Target, the antitoxin SocA-like Panacea domain-containing protein: MNDKLKAVIKYIIDIKQVKDVTPKKLQKLLYYVQSWHLALTAESDEDDEIMSSLMFPVDFEAWVHGPVIPEVYTHFKDYRGTSIDCSGFEIDYKNFLNEDEISSIDEVIEVYGNFDGNQLETLSHNEQPWQEARLGLEPLESSHNIISTKTIFHFYGERLV

Starting binder, a nanobody of 122 residues: QVQLQESGGGLVQAGGSLRLSCAKSGRGAGIQGMGWFRQAPGKEREFVAAIRRRGGETNYADSVKGRFTILRDKGMNTAYLQMNSLEPEDTAVYYCAALDYSLRRGGLYEFWGQGTQVTVSS

Folding the sequences together gives this model.
């Protein structure tokens, strides 16, 4: 797990002290952090612009229960439905997150931080990026399909009115 | 906090040109655009020009179309107002403003510079 992603996770859990962060809730919060930061900062959907605007350089897959980073799933899966901790993350988040990134995380937590993982799953299921990656799949069919960052850019960016 | 500082104002004869700059500092992830406004003595502040972060779309007041051009750098750290064919009626204090977007509140021009004087003599 890269240090940038560890820094975001540590900031959410230790600094913002978001309550009841289960593995499912963490995945959805990470999805909304990445998605809204991309929408707020990218100026076009050109590949180089999108890549330079990501808070962390990992793909989300369209799993049955919403967007997931597989590496994050593997790391925290043993917590199951309990709240995770990041005591093993020996990093200072200030070395990896700039003020703009922190501002994006704060905005997302303000809106999404009080939802539980099931509520966040429901939100993501009603949004184009996850739905598009699931086209042609049965509702409970497993998938590793990548959620498009271009679709993320356009879907959330259109809400910046 | 976002801070805006204008520069480039001054005295110019009618028909002349000036270029205003607005430098943004501080965190700005929510900044979705920058604009120029002006206020002549005894008048209300009025819109002049704006440029959006996404796609770089521009908008101009009718009174300046064809004469003024708004530009920006990548990252929206600096906006410029190129003012050509200046008229005495363009005399005003010019303010830079940043359009800030909050996920809860939407977009507002919440951040303003202190202004720079432009005086066009006949």
């Amino acid at each position: 797990m890269n240090d940038k992603l560890k820094a975001v996770i540590k900031y959410i859990i230790d600094i913002k002290q978001v309550k009841d962060v289960t593995p499912k809730k963490l995945q959805k919060l990470l999805y909304y952090v990445q998605s809204w930061h991309l929408a707020l900062t990218a100026e076009s959907d050109e590949d180089d612009e999108i890549m330079s605007s990501l808070m962390f350089p990992v793909d989300f897959e369209a799993w049955v229960h919403g967007p997931v980073i597989p590496e994050v799933y593997t790391h925290f899966k043993d917590y199951r439905g309990t709240s995770i901790d990041c005591s093993g993350f020996e990093i200072d988040y200030k070395n990896f997150l700039n003020e703009d990134e922190i501002s994006s995380i704060d905005e997302v937590i303000e809106v999404y931080g009080n939802f539980d993982g099931n509520q966040l799953e429901t939100l993501s299921h009603n949004e184009q990026p996850w739905q598009e990656a699931r086209l042609g799949l049965e509702p409970l069919e497993s998938s590793h399909n990548i959620i498009s960052t271009k679709t993320i850019f356009h879907f959330y960016g259109e809400r910046l009115v | 906090q976002v801070q805006l500082q204008e520069s480039g104002g001054g005295l110019v004869q009618a028909g002349g040109s000036l270029r205003l700059s607005c430098a943004k500092s501080g965190r700005g992830a929510g900044i979705q655009g920058m604009g120029w406004f002006r206020q002549a003595p005894g008048k209300e502040r009025e819109f002049v020009a704006a440029i959006r972060r996404r796609g770089g779309e521009t908008n101009y007041a009718d009174s300046v179309k064809g004469r003024f051009t708004i530009l920006r750098d990548k990252g929206m750290n600096t906006a410029y107002l190129q003012m050509n064919s200046l008229e005495p009626e363009d005399t005003a204090v010019y303010y830079c403003a940043a359009l800030d977007y909050s996920l809860r509140r939407g977009g507002l021009y919440e951040f303003w510079g202190q202004g720079t004087q432009v005086t066009v003599s006949s």

The site on the target is mostly helical. Trp36, Leu40, Val108, Val111, Phe153 and Leu160 provide nonpolar surface, and Glu43, Glu49, Glu99, Asp100, Glu107 and Glu110 make it acidic. The nanobody approaches with all three binding loops (CDR1, CDR2 and CDR3) and part of its framework. Numbering is sequential along each chain and follows no antibody scheme.

All structures and binding effects here are computed, and it would take experiments to confirm them. Every mutation is in the binder, and each mutant is compared with the template, meaning the best design so far.

The binder bearing Arg54→Ile is predicted to stick to the target far worse than the template. In CDR2, Arg54 hydrogen-bonds to the backbone of target Ala39 and Phe153 and lies against Phe153 and Gly157. The mutant has no reliable pose, so any explanation is tentative, but a short, branched, nonpolar side chain cannot make those hydrogen bonds and may fit awkwardly.

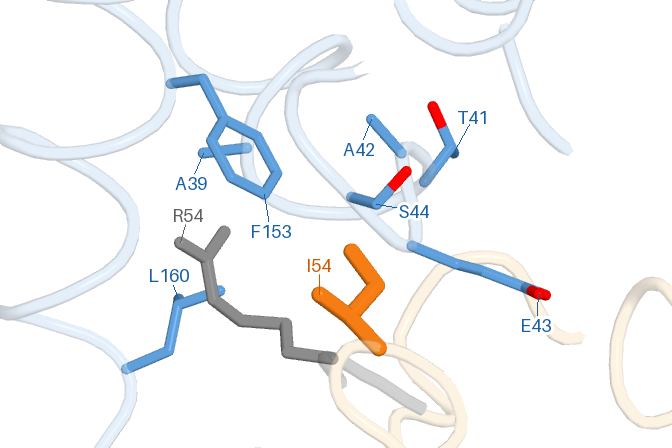
Arg54→Ile, laid onto the template's pose near target Ala39, Glu43 and Phe153, with the old side chain gray, the new one orange and target residues blue. Dashes in these pictures mark polar contacts in a single prediction; the text counts only contacts that most of the models share.

For Tyr101→Asn, the takeaway is that predicted binding deteriorates. Tyr101, in CDR3, rests on target Leu160 and hydrogen-bonds to the backbone of Arg159. Asparagine only grazes target Leu40, Leu160 and Val161, and is probably too small and polar to cover this patch.

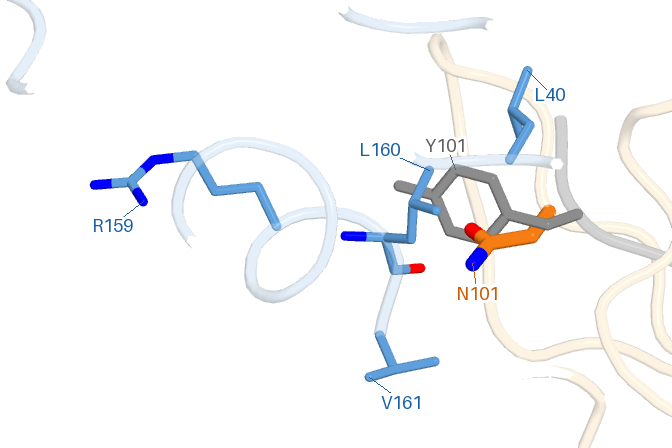
Tyr101→Asn beside target Leu40, Arg159, Leu160 and Val161.

Tyr101→Arg counts as a heavy loser for predicted binding. No dependable pose emerges to replace the one with tyrosine on target Leu160. Arginine has plenty of reach, but a flexible, charged chain is presumably a poor substitute for a ring among nonpolar neighbours.

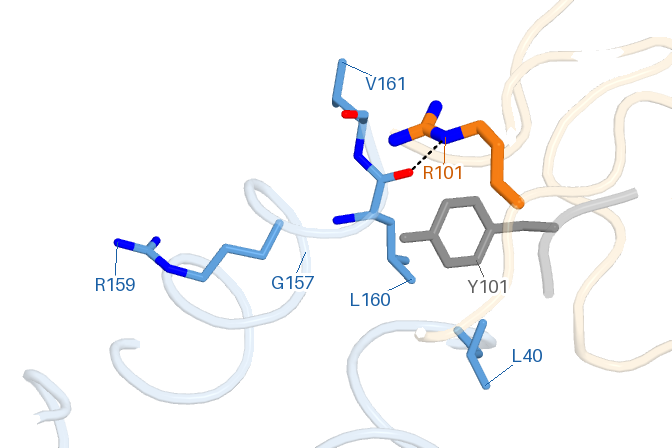
Tyr101→Arg with target Leu40, Gly157, Arg159 and Leu160.

Assuming the binder acquires Tyr101→Leu, the complex is expected to be much less stable. Here too the binder's placement is uncertain. Leucine is nonpolar but lacks both the flat ring and the hydroxyl, which suggests that greasiness alone does not replace tyrosine's contacts with target Arg159 and Leu160.

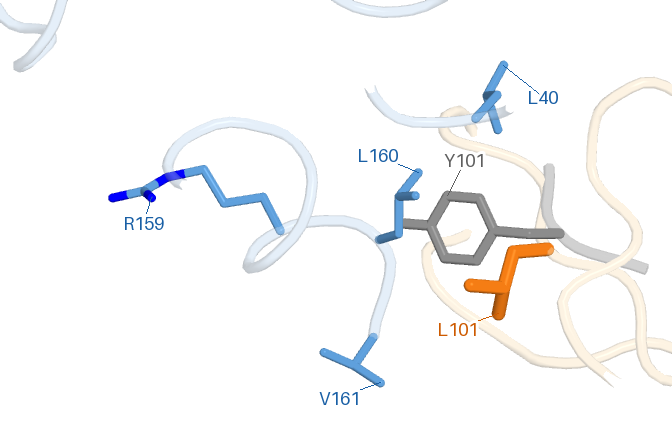
Tyr101→Leu among target Leu40, Arg159, Leu160 and Val161.

If Leu108→Arg is engineered into CDR3, the target is predicted to find the binder a tighter partner, and this mutant becomes the template. Neither side chain makes a lasting contact with the target, and binder Arg54 even loses its hydrogen bond to the backbone of target Ala39. The contacts do not explain the gain, though added positive charge may suit the acidic site from a distance.

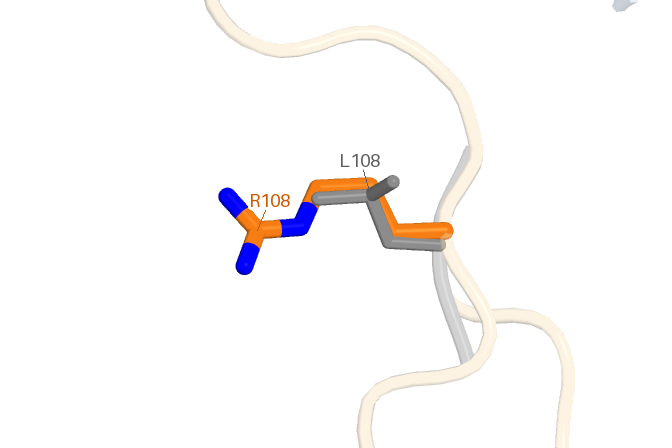
Leu108→Arg, with no target residue close enough to be drawn.

With Ala29→Val in CDR1, the modelled binder sticks about as well as the template, which keeps its alanine. Both residues touch target Asp100 and hydrogen-bond to it through their own backbone. Valine also reaches target Leu40, so there appears to be room for a slightly larger group but little reward for it.

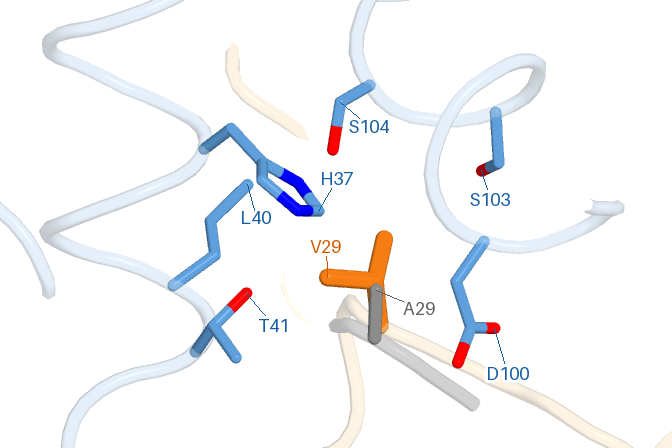
Ala29→Val near target Leu40, Asp100 and Ser103.

The takeaway for Leu103→Tyr is a steep drop in predicted binding. Leu103 of CDR3 nestles among target Trp36, Glu107, Val108 and Val111, while its backbone hydrogen-bonds to Glu107. The mutant yields no trustworthy pose. A likely reason is that the longer, rigid tyrosine overfills a recess that suits leucine.

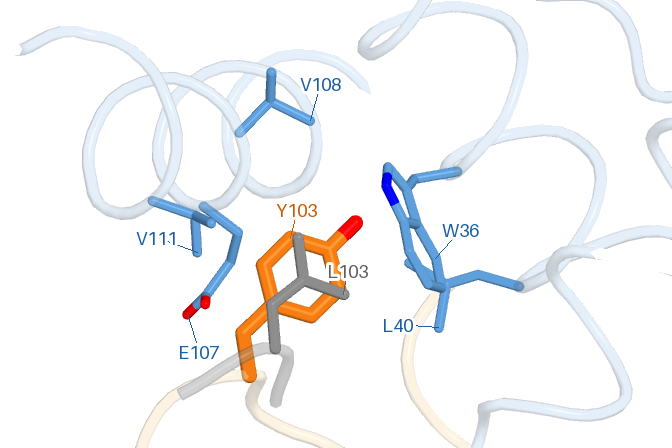
Leu103→Tyr amid target Trp36, Glu107, Val108 and Val111.

Gly107→Leu is a winner for predicted binding and joins Arg108 in the template. The CDR3 glycine hardly reaches target Val161, whereas leucine sits against it. Elsewhere, binder Gln32 gains contact with target Leu160, binder Tyr101 gains target Leu40, and binder Arg54 recovers its bond to the backbone of target Ala39. The new side chain seems to extend the nonpolar interface and help seat its neighbours.

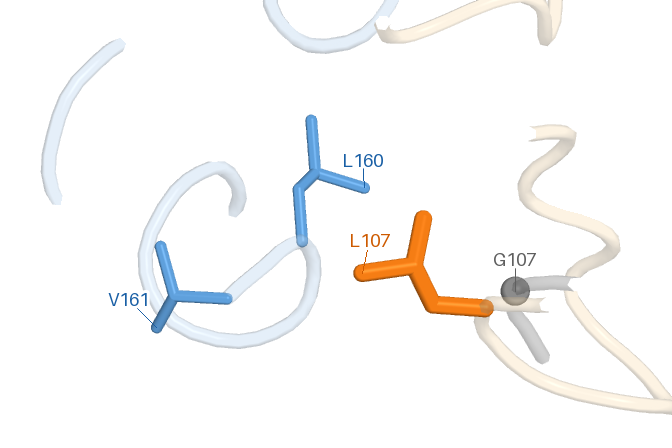
Gly107→Leu next to target Leu160 and Val161.

Once the binder acquires Tyr101→Ile, the computed complex is far less stable. In the current template, the tyrosine spans target Trp36, Leu40, Arg159 and Leu160. Isoleucine retains only Leu160, and binder Gln32 loses its own contact with that residue. A compact, branched side chain apparently cannot bridge the patch.

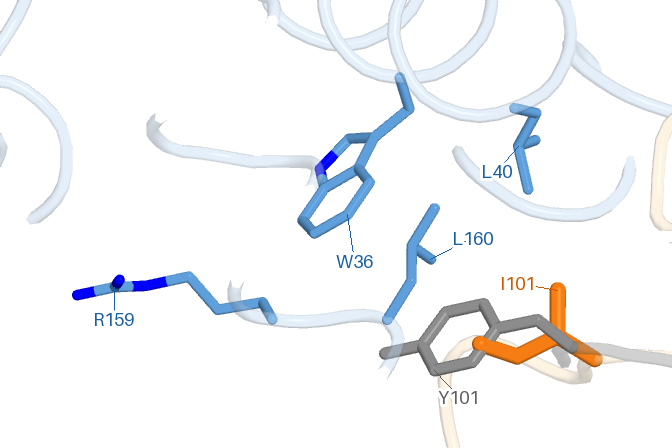
Tyr101→Ile with target Trp36, Leu40, Arg159 and Leu160.

With Tyr101→Phe engineered in, the target is expected to find the binder an essentially unchanged partner, and the template retains tyrosine. Phenylalanine covers the same target residues, Trp36, Leu40, Arg159 and Leu160, although binder Leu103 slips off target Val108. Since only the hydroxyl is removed, the ring appears to be what matters in this template.

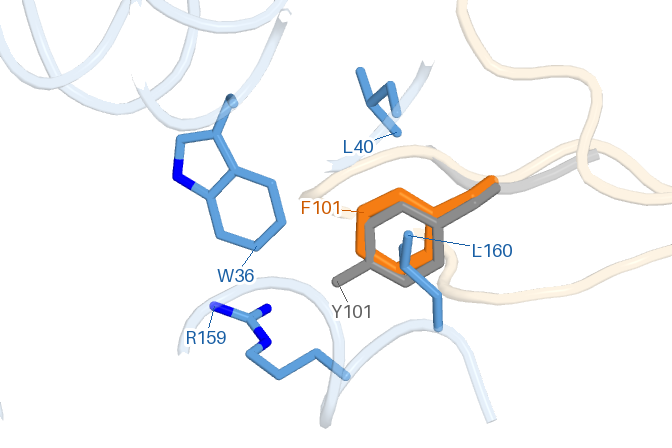
Tyr101→Phe against target Trp36, Leu40, Arg159 and Leu160.

The binder bearing Arg54→Tyr is predicted to stick about as well as the template, and the mutation is not kept. Tyrosine gives up arginine's hydrogen bonds to target Ala39 and Phe153, but stays against Phe153 and reaches Ser44. Binder Arg53 and Gly55 lose their salt bridge and backbone bond, respectively, to target Glu43. Possibly in compensation, binder Arg27, Gly30 and Arg53 gain hydrogen bonds to target Glu99, Leu40 and Ala39, in that order.

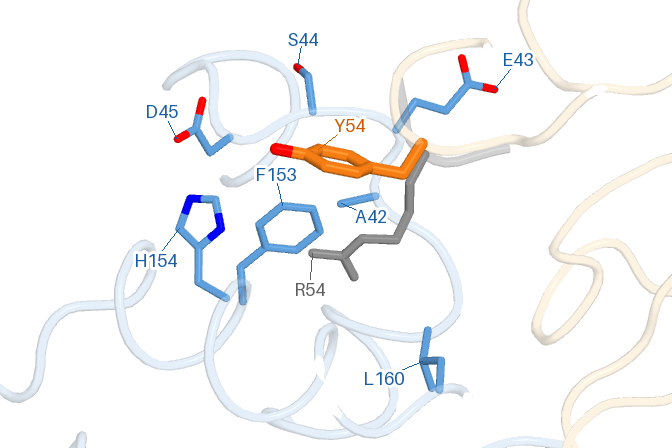
Arg54→Tyr near target Glu43, Ser44 and Phe153.

For Gln32→Asn, the takeaway is that predicted binding deteriorates sharply. Gln32, in CDR1, hydrogen-bonds to the backbone of target Leu40 and leans on Leu160. Asparagine carries the same amide on a chain one carbon shorter and merely brushes both residues, so reach is probably the deciding factor.

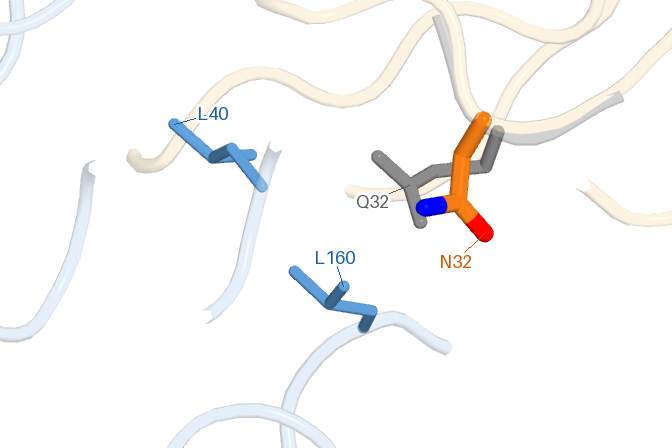
Gln32→Asn beside target Leu40 and Leu160.

Arg54→Gln comes out neutral for predicted binding, so arginine stays. Glutamine lies against target Glu43 and Phe153 without arginine's hydrogen bonds. Binder Arg53 trades its salt bridge with target Glu43 for bonds to the backbone of Ala39 and Leu40, and binder Gly30 also bonds to target Leu40. Position 54 thus seems able to do without a charge. Isoleucine may have suffered from its branching near the backbone, although it was tried on an earlier template.

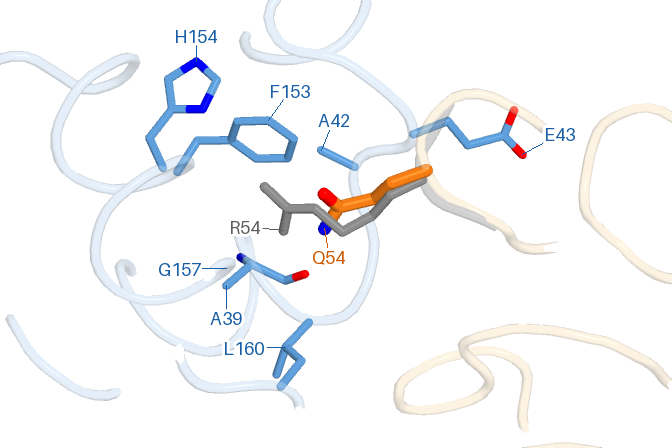
Arg54→Gln among target Ala39, Glu43, Phe153 and Gly157.

Assuming the binder acquires Tyr101→Leu, this time alongside Leu107 and Arg108, the complex is again predicted to be much less stable. Leucine touches target Leu40 and Leu160 but misses Trp36 and Arg159, and binder Gln32 comes away from target Leu160. The improved template evidently still relies on the breadth of an aromatic ring.

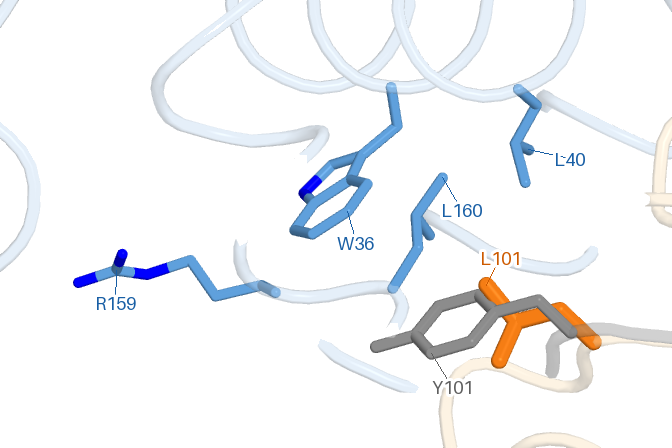
Tyr101→Leu in the later template, with target Trp36, Leu40, Arg159 and Leu160.

If Gly28→Asn is engineered into CDR1, the target is expected to find the binder a tighter partner, and the mutation is carried into the template. Either residue bonds to target Asp100 through its backbone, so the differences lie nearby. Binder Arg27 gains a hydrogen bond to target Glu99, and binder Gly30 and Arg53 gain bonds to the backbone of target Leu40, while binder Gly55 loses its bond to target Glu43. Replacing a flexible glycine may steady the loop in a useful shape.

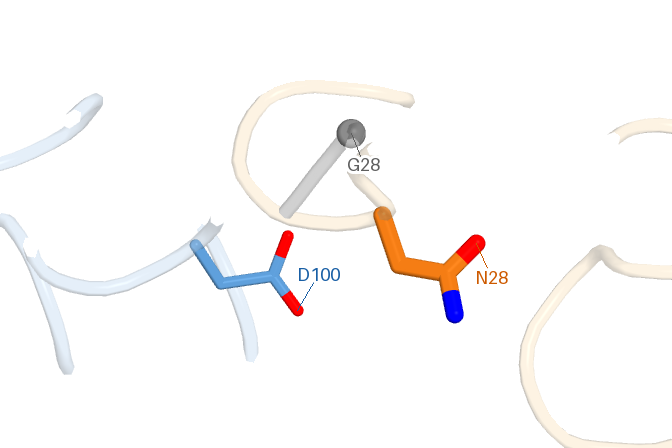
Gly28→Asn near target Asp100, with the old binder laid onto the new pose.

The binder bearing Ala29→Tyr is modelled as sticking worse than the template. Tyrosine keeps alanine's contacts with target Asp100, spreads onto Leu40, Ser103, Ser104 and Glu107, and hydrogen-bonds to Glu107. Binder Gly55 also regains its bond to target Glu43. However, binder Arg27 lets go of target Glu99, and binder Gly30 of target Leu40. The large ring probably displaces CDR1, costing more than its own contacts return.

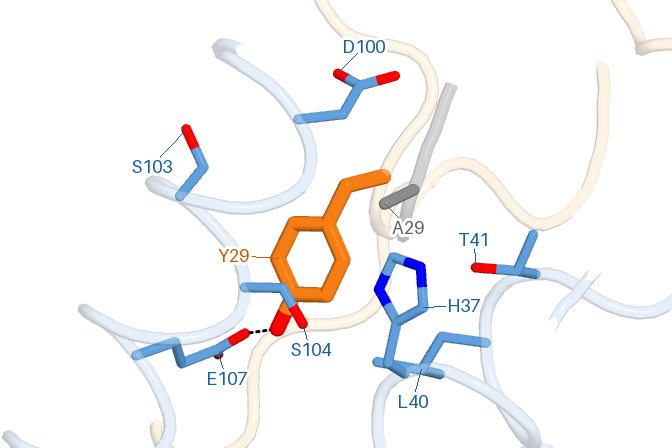
Ala29→Tyr with target Leu40, Asp100, Ser103, Ser104 and Glu107.

The takeaway for Asn28→Lys is that predicted binding holds steady, so asparagine remains. The backbone bond to target Asp100 persists, and the lysine side chain adds no contact. Binder Arg27 shifts its packing from target Glu99 to Asp100, forming a salt bridge, and binder Ala29 reaches target Leu40. Meanwhile, binder Gly30 loses its bond to target Leu40 and binder Gln32 leaves target Leu160. This even exchange fits the idea that position 28 works mainly through its backbone.

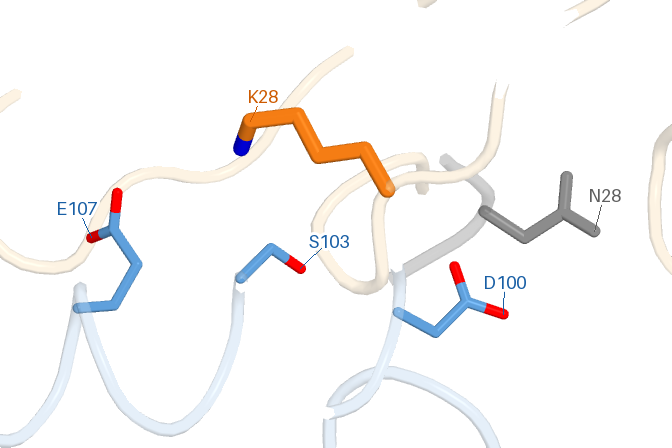
Asn28→Lys near target Asp100, Ser103 and Glu107, with the old binder laid onto the new pose.

The best design overall carries Gly28→Asn, Gly107→Leu and Leu108→Arg. It is predicted to bind far better than the starting nanobody, and its interface is modelled with confidence.

Final binder: QVQLQESGGGLVQAGGSLRLSCAKSGRNAGIQGMGWFRQAPGKEREFVAAIRRRGGETNYADSVKGRFTILRDKGMNTAYLQMNSLEPEDTAVYYCAALDYSLRRGLRYEFWGQGTQVTVSS

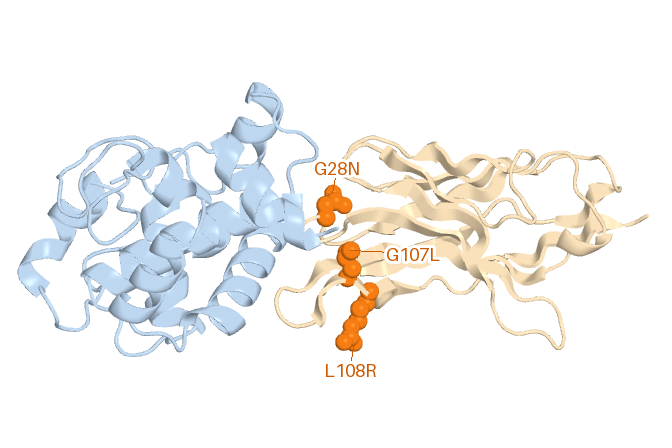
The whole final complex, with the target pale blue, the binder pale orange and the side chains that differ from the start as orange spheres.

Against this target, the predictions favor a well-fitted nonpolar core supplied by CDR3. Binder position 101 needs an aromatic ring, tyrosine or phenylalanine, across target Trp36, Leu40, Arg159 and Leu160. Leucine suits binder position 103, among target Trp36, Val108 and Val111, and binder position 107, against target Val161.

Around that core, the predictions favor glutamine at binder position 32, long enough to bond to the backbone of target Leu40. Near target Asp100, they prefer asparagine or lysine to glycine at binder position 28, and a small alanine or valine at 29. Binder position 54 accepts arginine, glutamine or tyrosine against target Phe153, and arginine is preferred to leucine at 108 despite making no steady contact. The modelled interface also pairs binder Arg53 and Arg72 with target Glu43, binder Lys74 with target Glu49, and binder Arg104 with target Glu110, though those binder positions were not varied.

The changes predicted to weaken binding, and so the ones to avoid, are a nonaromatic residue at binder position 101, a bulky tyrosine at 29 or 103, the shorter asparagine at 32, and isoleucine at 54.